# Designing a minibinder for a LytTR family DNA-binding domain

The binder covers an exposed strand edge and the neighboring loops of a LytTR family DNA-binding domain-containing protein from an unclassified Chitinophaga. All structures and outcomes here are computed predictions, plausible but not verified by measurement.

Target sequence: MNDILFVEAMENYAAIHVPDRKIITHLTLKMLQEHLPATSFVQPHKSYLVAIDKINSIEGNTLYVGAFQIPVSKYQKEETLQRILHNRFLKR

Starting 88-residue binder: SKLEYFKEKRKKGLPLSLVEIGYNDTLEQQIGKNLGGISLAIFYIREIIKENGGLKNPDAREIILELIRIIEIYEKIIKDLIKKIANQ

Modelled complex:
Amino acid sequence: MNDILFVEAMENYAAIHVPDRKIITHLTLKMLQEHLPATSFVQPHKSYLVAIDKINSIEGNTLYVGAFQIPVSKYQKEETLQRILHNRFLKR
Amino acid sequence: SKLEYFKEKRKKGLPLSLVEIGYNDTLEQQIGKNLGGISLAIFYIREIIKENGGLKNPDAREIILELIRIIEIYEKIIKDLIKKIANQ
């Protein structure tokens, strides 16, 4: 669980992405959020939960996480940016 | 025991997952892994039933229902992968 890059919600399941593979689970994003540290993850889009420490960069409406491009909804963009800046510079 | 193993995972919020897919896995390898996950889930269901006097134990019933749901997910994924291969 420490090496989670991001979680992707599919129609009937979630895929937990770690560095070389994905783990297929029946858990929902909401259930996973309840068990993951809230200060460590951001939700840039209704279908994605992303480890803040694993975000390489943000460009336009896209988060770059390892080799993956994850969409940022326009409504979540400001909050997503604030969460990234807080984590990187304020550490609490 | 198999029941206690899954109860501990559930209590910690850990995923009930029997399939991990590598990013370089071929479509055929992905099918094979999902079939393996179904076989393993069926094995665990049988072991939990044996350990717990059939379906009398409500904790065992809940875990068995979760295993059935994960079987359905793997089956759906396999059907979609077969469709991809057929449409190549």
């Amino acid at each position: 669980m420490n090496d989670i890059l991001f979680v992707e919600a599919m129609e009937n399941y979630a895929a937990i992405h770690v560095p070389d593979r994905k783990i297929i689970t029946h858990l929902t994003l909401k259930m996973l959020q309840e068990h993951l540290p809230a200060t460590s993850f951001v939700q840039p889009h209704k279908s994605y939960l992303v480890a803040i420490d694993k975000i390489n960069s943000i460009e336009g409406n896209t988060l770059y996480v390892g080799a993956f491009q994850i969409p940022v909804s326009k409504y979540q963009k400001e909050e997503t940016l604030q969460r990234i800046l807080h984590n990187r510079f304020l550490k609490r | 025991s198999k029941l206690e193993y899954f109860k501990e995972k559930r209590k910690k919020g850990l995923p009930l997952s029997l399939v991990e897919i590598g990013y370089n896995d071929t479509l055929e390898q992905q099918i094979g892994k999902n079939l393996g996950g179904i076989s393993l889930a069926i094995f665990y269901i049988r072991e939990i039933i044996k350990e717990n006097g059939g379906l009398k134990n409500p904790d065992a019933r809940e875990i068995i229902l979760e295993l059935i749901r994960i079987i359905e997910i793997y089956e759906k994924i396999i059907k979609d992968l077969i469709k991809k291969i057929a449409n190549q």

The binder's first strand pairs with target K22 and I24, while its third helix lies against target Y13, I24 and H26. Each variant is compared with the parent, the best design up to that point. Substitutions are always in the binder.

## E to N at position 66 and I to Y at position 73

Which is predicted to bind more tightly, this variant or the parent?

The parent. In the third helix, binder E66 grazes target H26, and binder I73 packs against target Y13 and H26. The variant has no reliable pose, so its contacts cannot be read. A bulky tyrosine may crowd those rings, but either substitution could be responsible.

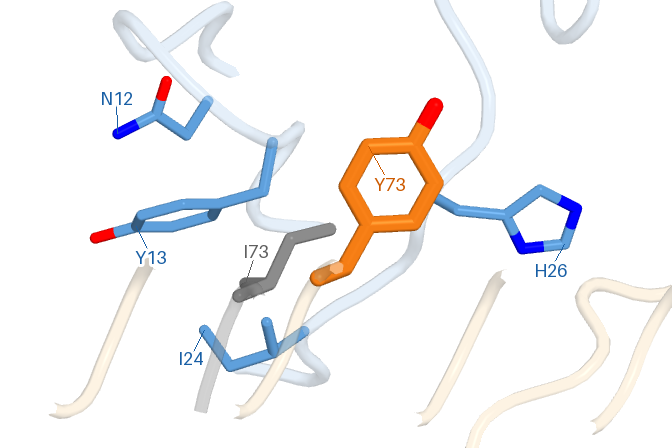
Position 73, I (gray) to Y (orange), near target Y13 and H26 (blue). In every panel, a dashed line is a polar contact in that particular model; the text follows the consensus of the predictions, so the two can differ.

## G to S at position 13 and S to D at position 17

Is this pair a predicted gain, loss or neutral change for binding?

A loss. Binder G13 brushes target L27 and H35, and binder S17, also in a loop, hydrogen-bonds to the backbone of target I24. The variant's placement is uncertain. Serine may restrict the loop, or aspartate may sit poorly against the target backbone.

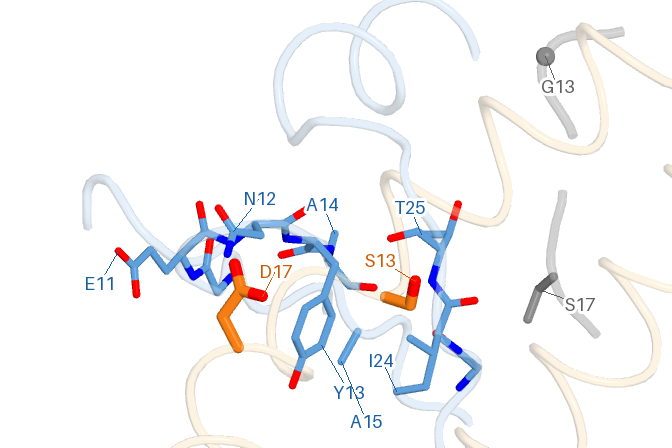
G to S at 13 and S to D at 17, overlaid on the parent's pose near target Y13, I23 and I24.

## L to Q at position 14 and I to V at position 21

What verdict would you expect for binding?

Unfavorable; predicted binding goes down. Binder L14, in a loop, only skims target L27. Binder I21 pairs backbones with target K22 and packs against it. Both substitutions reduce hydrophobic surface, which may explain why no clear pose emerges.

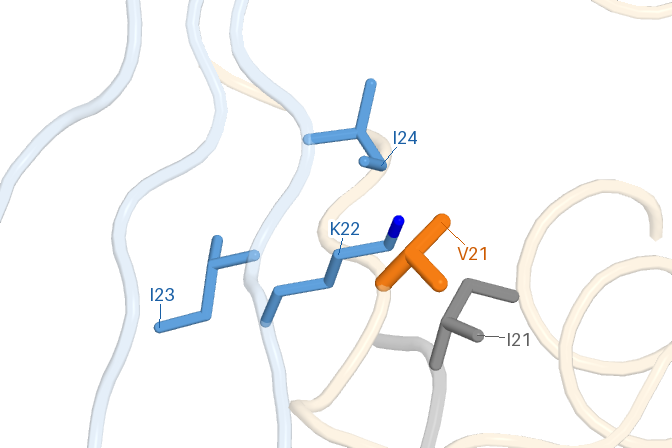
I to V at 21, overlaid on the parent's pose beside target K22 and I24.

## L to V at position 14

Does the variant or the parent bind better in the model?

The parent does, and the variant finds no dependable pose. Losing a faint contact with target L27 hardly explains this. Leucine may help shape the binder's loop.

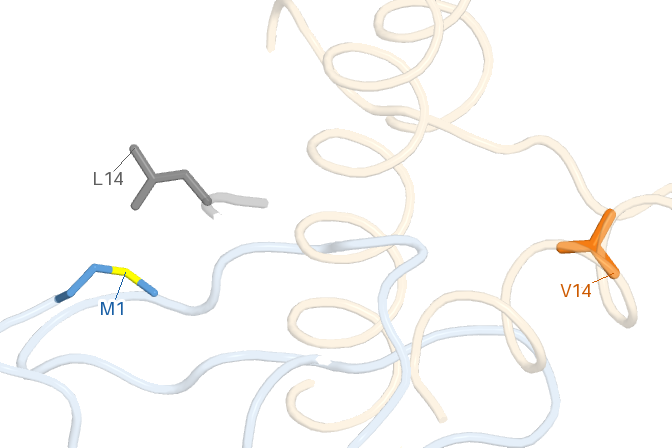
L to V at 14, overlaid on the parent's pose, with target M1.

## Y to T at position 23

Would you label the predicted effect gain, loss or neutral?

Loss. Binder Y23, just past the strand, hydrogen-bonds to target H17 and the backbones of V18, D20 and R21, and packs against H17, D20, R21 and F68. Threonine keeps a hydroxyl but probably lacks the reach and flat face needed. Its pose is unresolved.

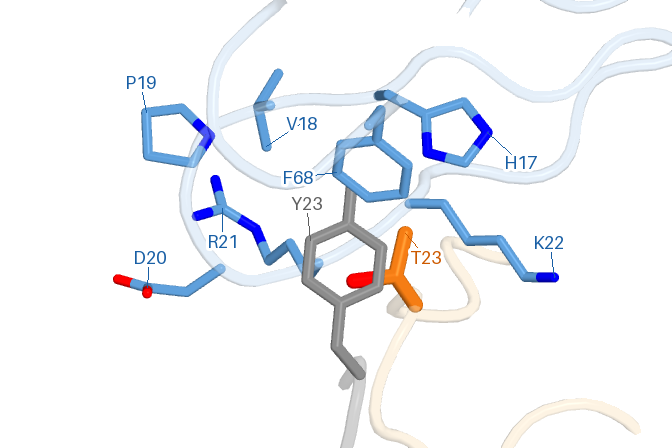
Y to T at 23, overlaid on the parent's pose near target H17, R21 and F68.

## G to P at position 22

How would you judge this substitution's predicted binding?

Favorable; it goes up. Glycine and proline both make only glancing contact with target D20 and R21, so contacts do not explain the gain. Proline may stiffen the strand's end and hold binder Y23 in place. This variant becomes the parent.

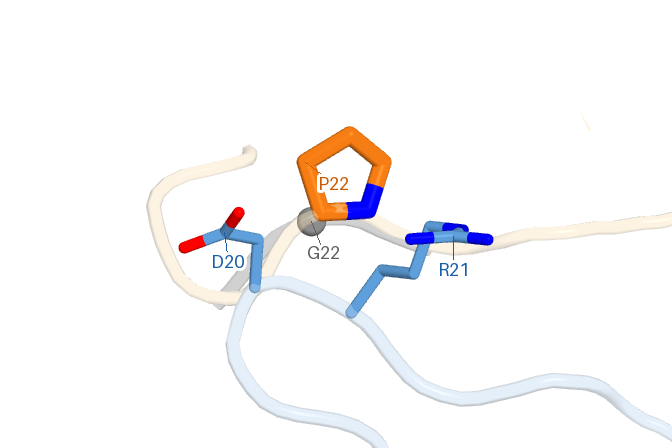
G to P at 22, beside target D20 and R21.

## P to L at position 15 and E to L at position 20

Which should bind more tightly in the model, variant or parent?

The parent. Binder P15 packs its loop against target I16 and T25. Binder E20, on the strand, packs against target R21 and I23 and forms a salt bridge with R21. The variant has no settled pose, perhaps because the loop loosens or because leucine offers arginine no polar partner.

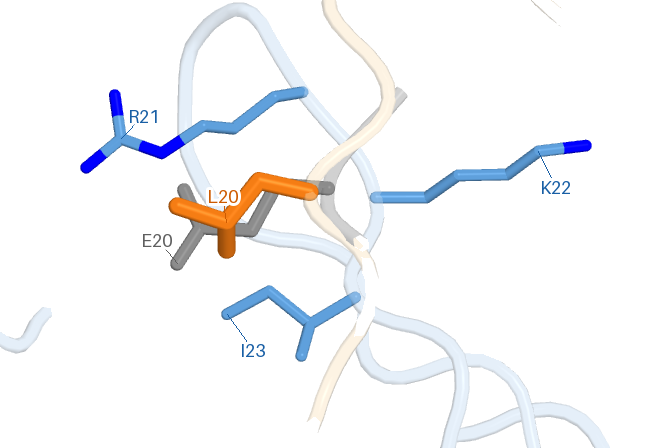
E to L at 20, near target R21 and I23.

## Y to F at position 23 and I to F at position 73

Is the computed effect on binding a gain, a loss or neutral?

A large loss, with no trustworthy pose. Phenylalanine keeps binder Y23's ring but lacks its hydrogen-bonding hydroxyl. At position 73, it may overfill the space beside target Y13 and H26. The two effects cannot be separated.

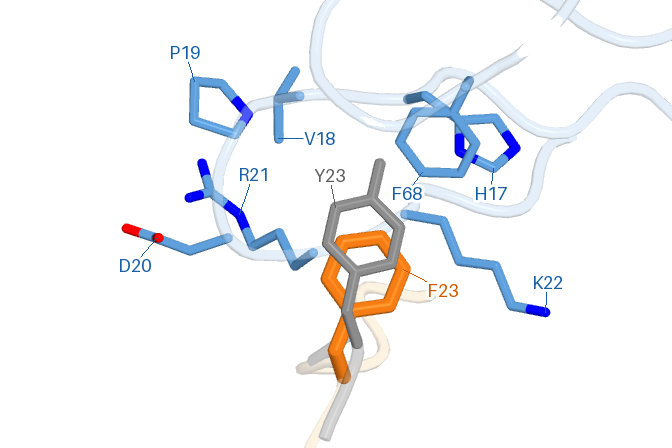
Y to F at 23, near target H17, V18 and F68.

## I to A at position 21

What is your verdict on predicted binding?

Strongly unfavorable. Alanine could still pair backbones with target K22, yet the binder no longer docks convincingly. Isoleucine's packing and its preference for strands probably both support that pairing.

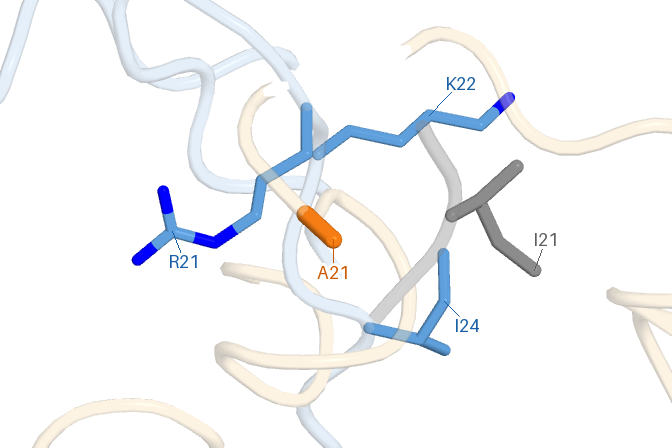
I to A at 21, overlaid on the parent's pose near target K22 and I24.

## I to V at position 21

With valine now tried alone, which design is predicted to bind better?

The parent, by a wide margin. Valine suits strands well, but the variant's pose is uncertain. This suggests that isoleucine's extra carbon matters, whether against target K22 or within the binder.

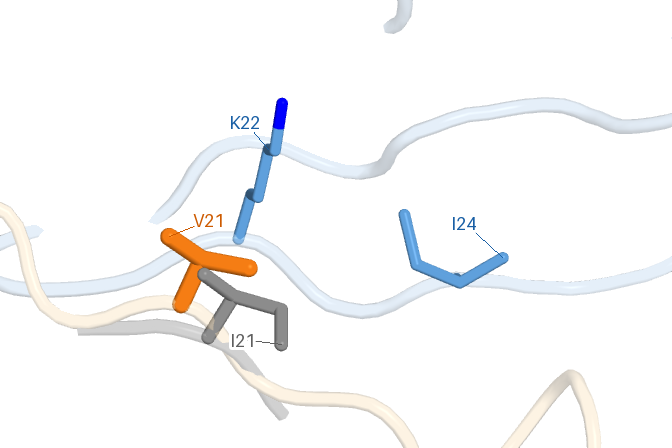
I to V at 21, beside target K22 and I24.

## Y to S at position 23

Does the model give a gain, a loss or no change?

A large loss, without a well-defined complex. Serine's hydroxyl sits close to the backbone, probably too far from target H17, and no ring remains to pack against target P19, R21 and F68.

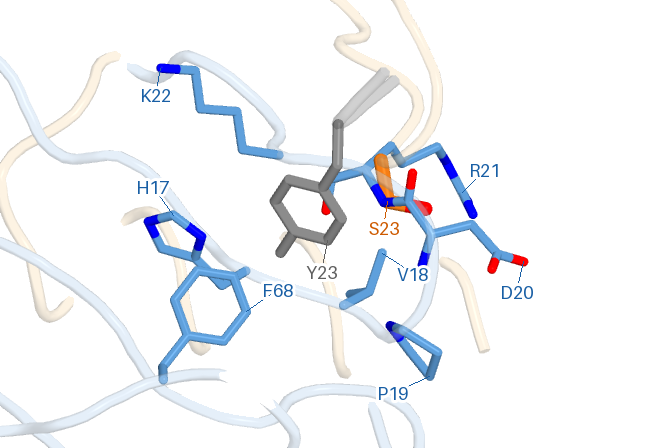
Y to S at 23, overlaid on the parent's pose near target H17, P19 and F68.

## Y to M at position 23

Is this favorable, unfavorable or neutral for predicted binding?

Very unfavorable, and the pose is unclear. Methionine has length, but its flexible chain is unlikely to replace either the ring against target F68 or the hydrogen bond to target H17.

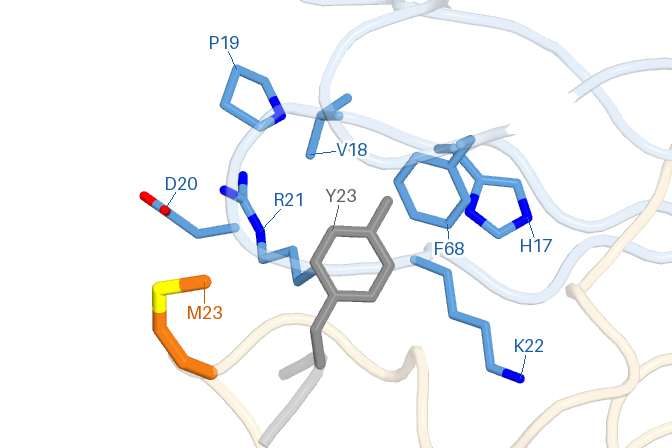
Y to M at 23, overlaid on the parent's pose near target H17, R21 and F68.

## Y to L at position 23

Which is expected to hold the target more tightly, leucine or the parent's tyrosine?

Tyrosine, by far. Leucine yields no credible pose. Its side chain cannot hydrogen-bond, so hydrophobic bulk alone seems insufficient in this partly polar site.

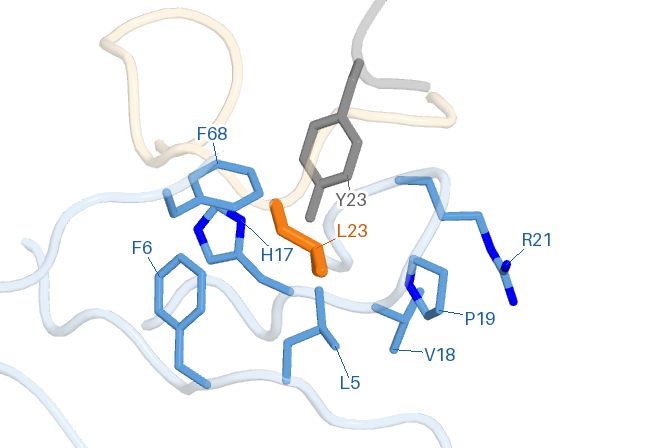
Y to L at 23, overlaid on the parent's pose near target H17, V18 and F68.

## I to A at position 21 and P to N at position 22

How would you classify this pair's predicted effect?

As a large loss, with the binder's position undetermined. Alanine trims the side chain against target K22, and asparagine frees the backbone beside target D20 and R21. Alanine alone already has a large predicted cost, so asparagine's share is unknown.

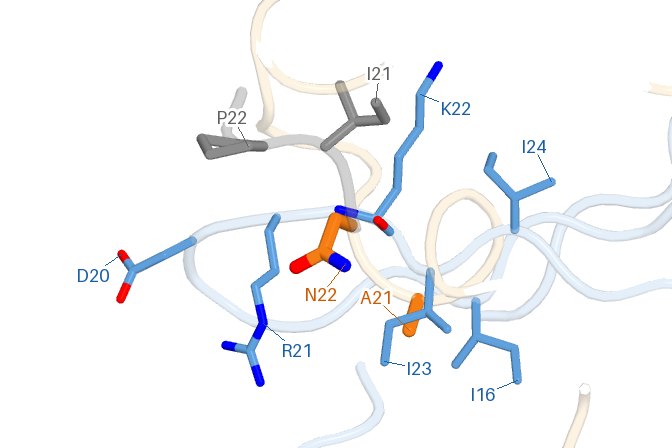
I to A at 21 and P to N at 22, overlaid on the parent's pose near target D20, R21 and K22.

## Y to D at position 23

What verdict do you expect from the model?

Highly unfavorable; predicted binding falls sharply, and no firm pose remains. Aspartate might attract target R21, but it is short, has no ring and brings negative charge near target D20.

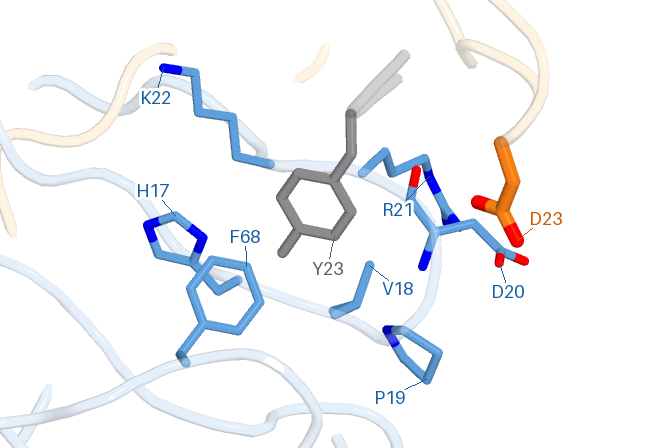
Y to D at 23, overlaid on the parent's pose near target H17, D20 and R21.

## E to Q at position 20 and E to K at position 75

Which has the tighter predicted binding, this variant or the parent?

The variant, by a large margin. Binder Q20 replaces the salt bridge to target R21 with a hydrogen bond and still packs against R21, though no longer against I23. Position 75, in the third helix, makes no steady target contact before or after.

Elsewhere, binder L18 now packs against target I23, binder I21 against target I24, and binder I73 against target N12, while binder S17 loses its hydrogen bond to target I24. The strand may be seating better, or the binder's more positive charge may help. Neither substitution can be credited alone, and both pass into the new parent.

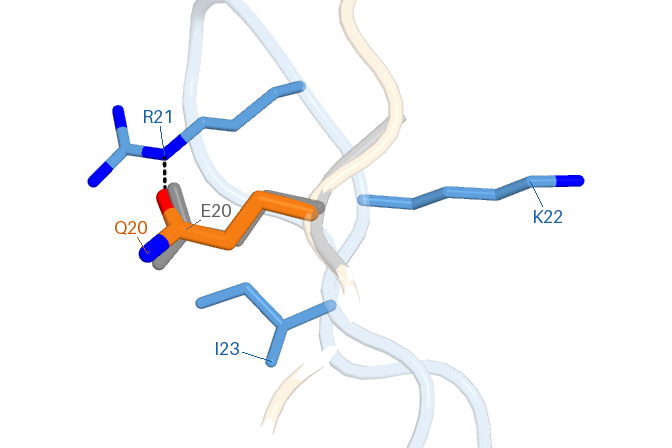
E to Q at 20, near target R21 and I23.

## L to K at position 14 and I to Y at position 21

Gain, loss or neutral: what is the prediction?

A large loss, leaving the pose in doubt. Lysine puts a charge in the loop near target L27. Tyrosine may be too large for the space binder I21 fills against target K22 and I24. Either could be the cause.

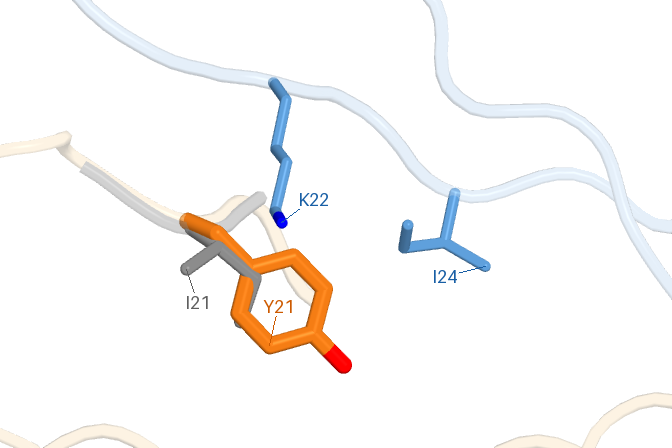
I to Y at 21, beside target K22 and I24.

## L to A at position 18

What verdict would you give its predicted binding?

Favorable; it rises. Binder L18, in the loop before the strand, packs against target I23, whereas alanine only brushes I23 and I24. Less contact does not itself explain a gain, but a smaller side chain may let the strand settle. The substitution is kept.

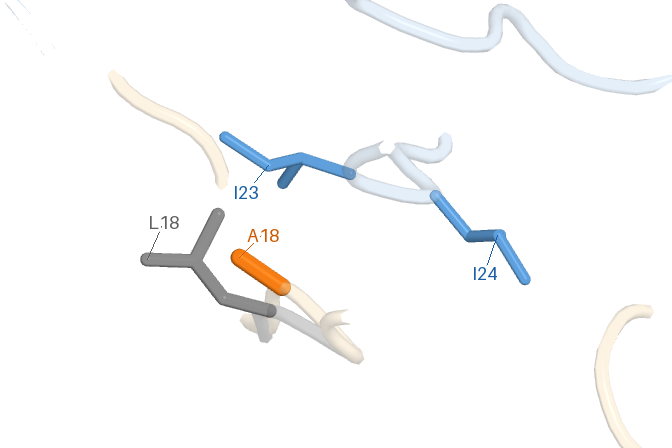
L to A at 18, near target I23 and I24.

## What this target wants from a binder

The best design carries L to A at position 18, E to Q at position 20, G to P at position 22 and E to K at position 75. It has a confidently modelled interface and is predicted to bind far better than the starting design.

Final binder: SKLEYFKEKRKKGLPLSAVQIPYNDTLEQQIGKNLGGISLAIFYIREIIKENGGLKNPDAREIILELIRIIEIYKKIIKDLIKKIANQ

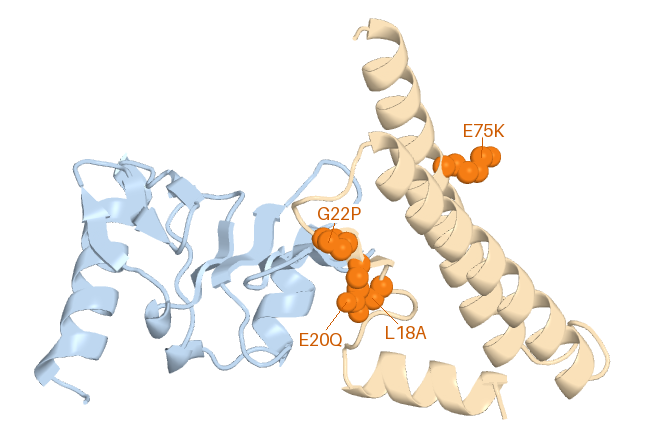
The final complex, with the target pale blue, the binder pale orange and side chains that differ from the start as orange spheres.

The predictions favor a strand that pairs binder V19 with target I24 and binder I21 with target K22. Position 21 prefers isoleucine to smaller side chains. Position 23 prefers tyrosine, whose ring and hydroxyl suit the site around target H17, R21 and F68; short, aliphatic and acidic replacements all fare worse. Proline at 22 and a small alanine at 18 help, apparently through shape. Glutamine at 20, facing target R21, is favored in combination with lysine at 75.

In the third helix, binder I70, I73, Y74 and I77 provide hydrophobic cover for target Y13, I24 and H26, and binder E66 hydrogen-bonds to H26. In the loop, binder P15 and L16 pack along target T25 to L27. The predictions argue for keeping L14 despite its slight contact, and for caution with aromatic residues at 21 and 73, although those appear only alongside other substitutions.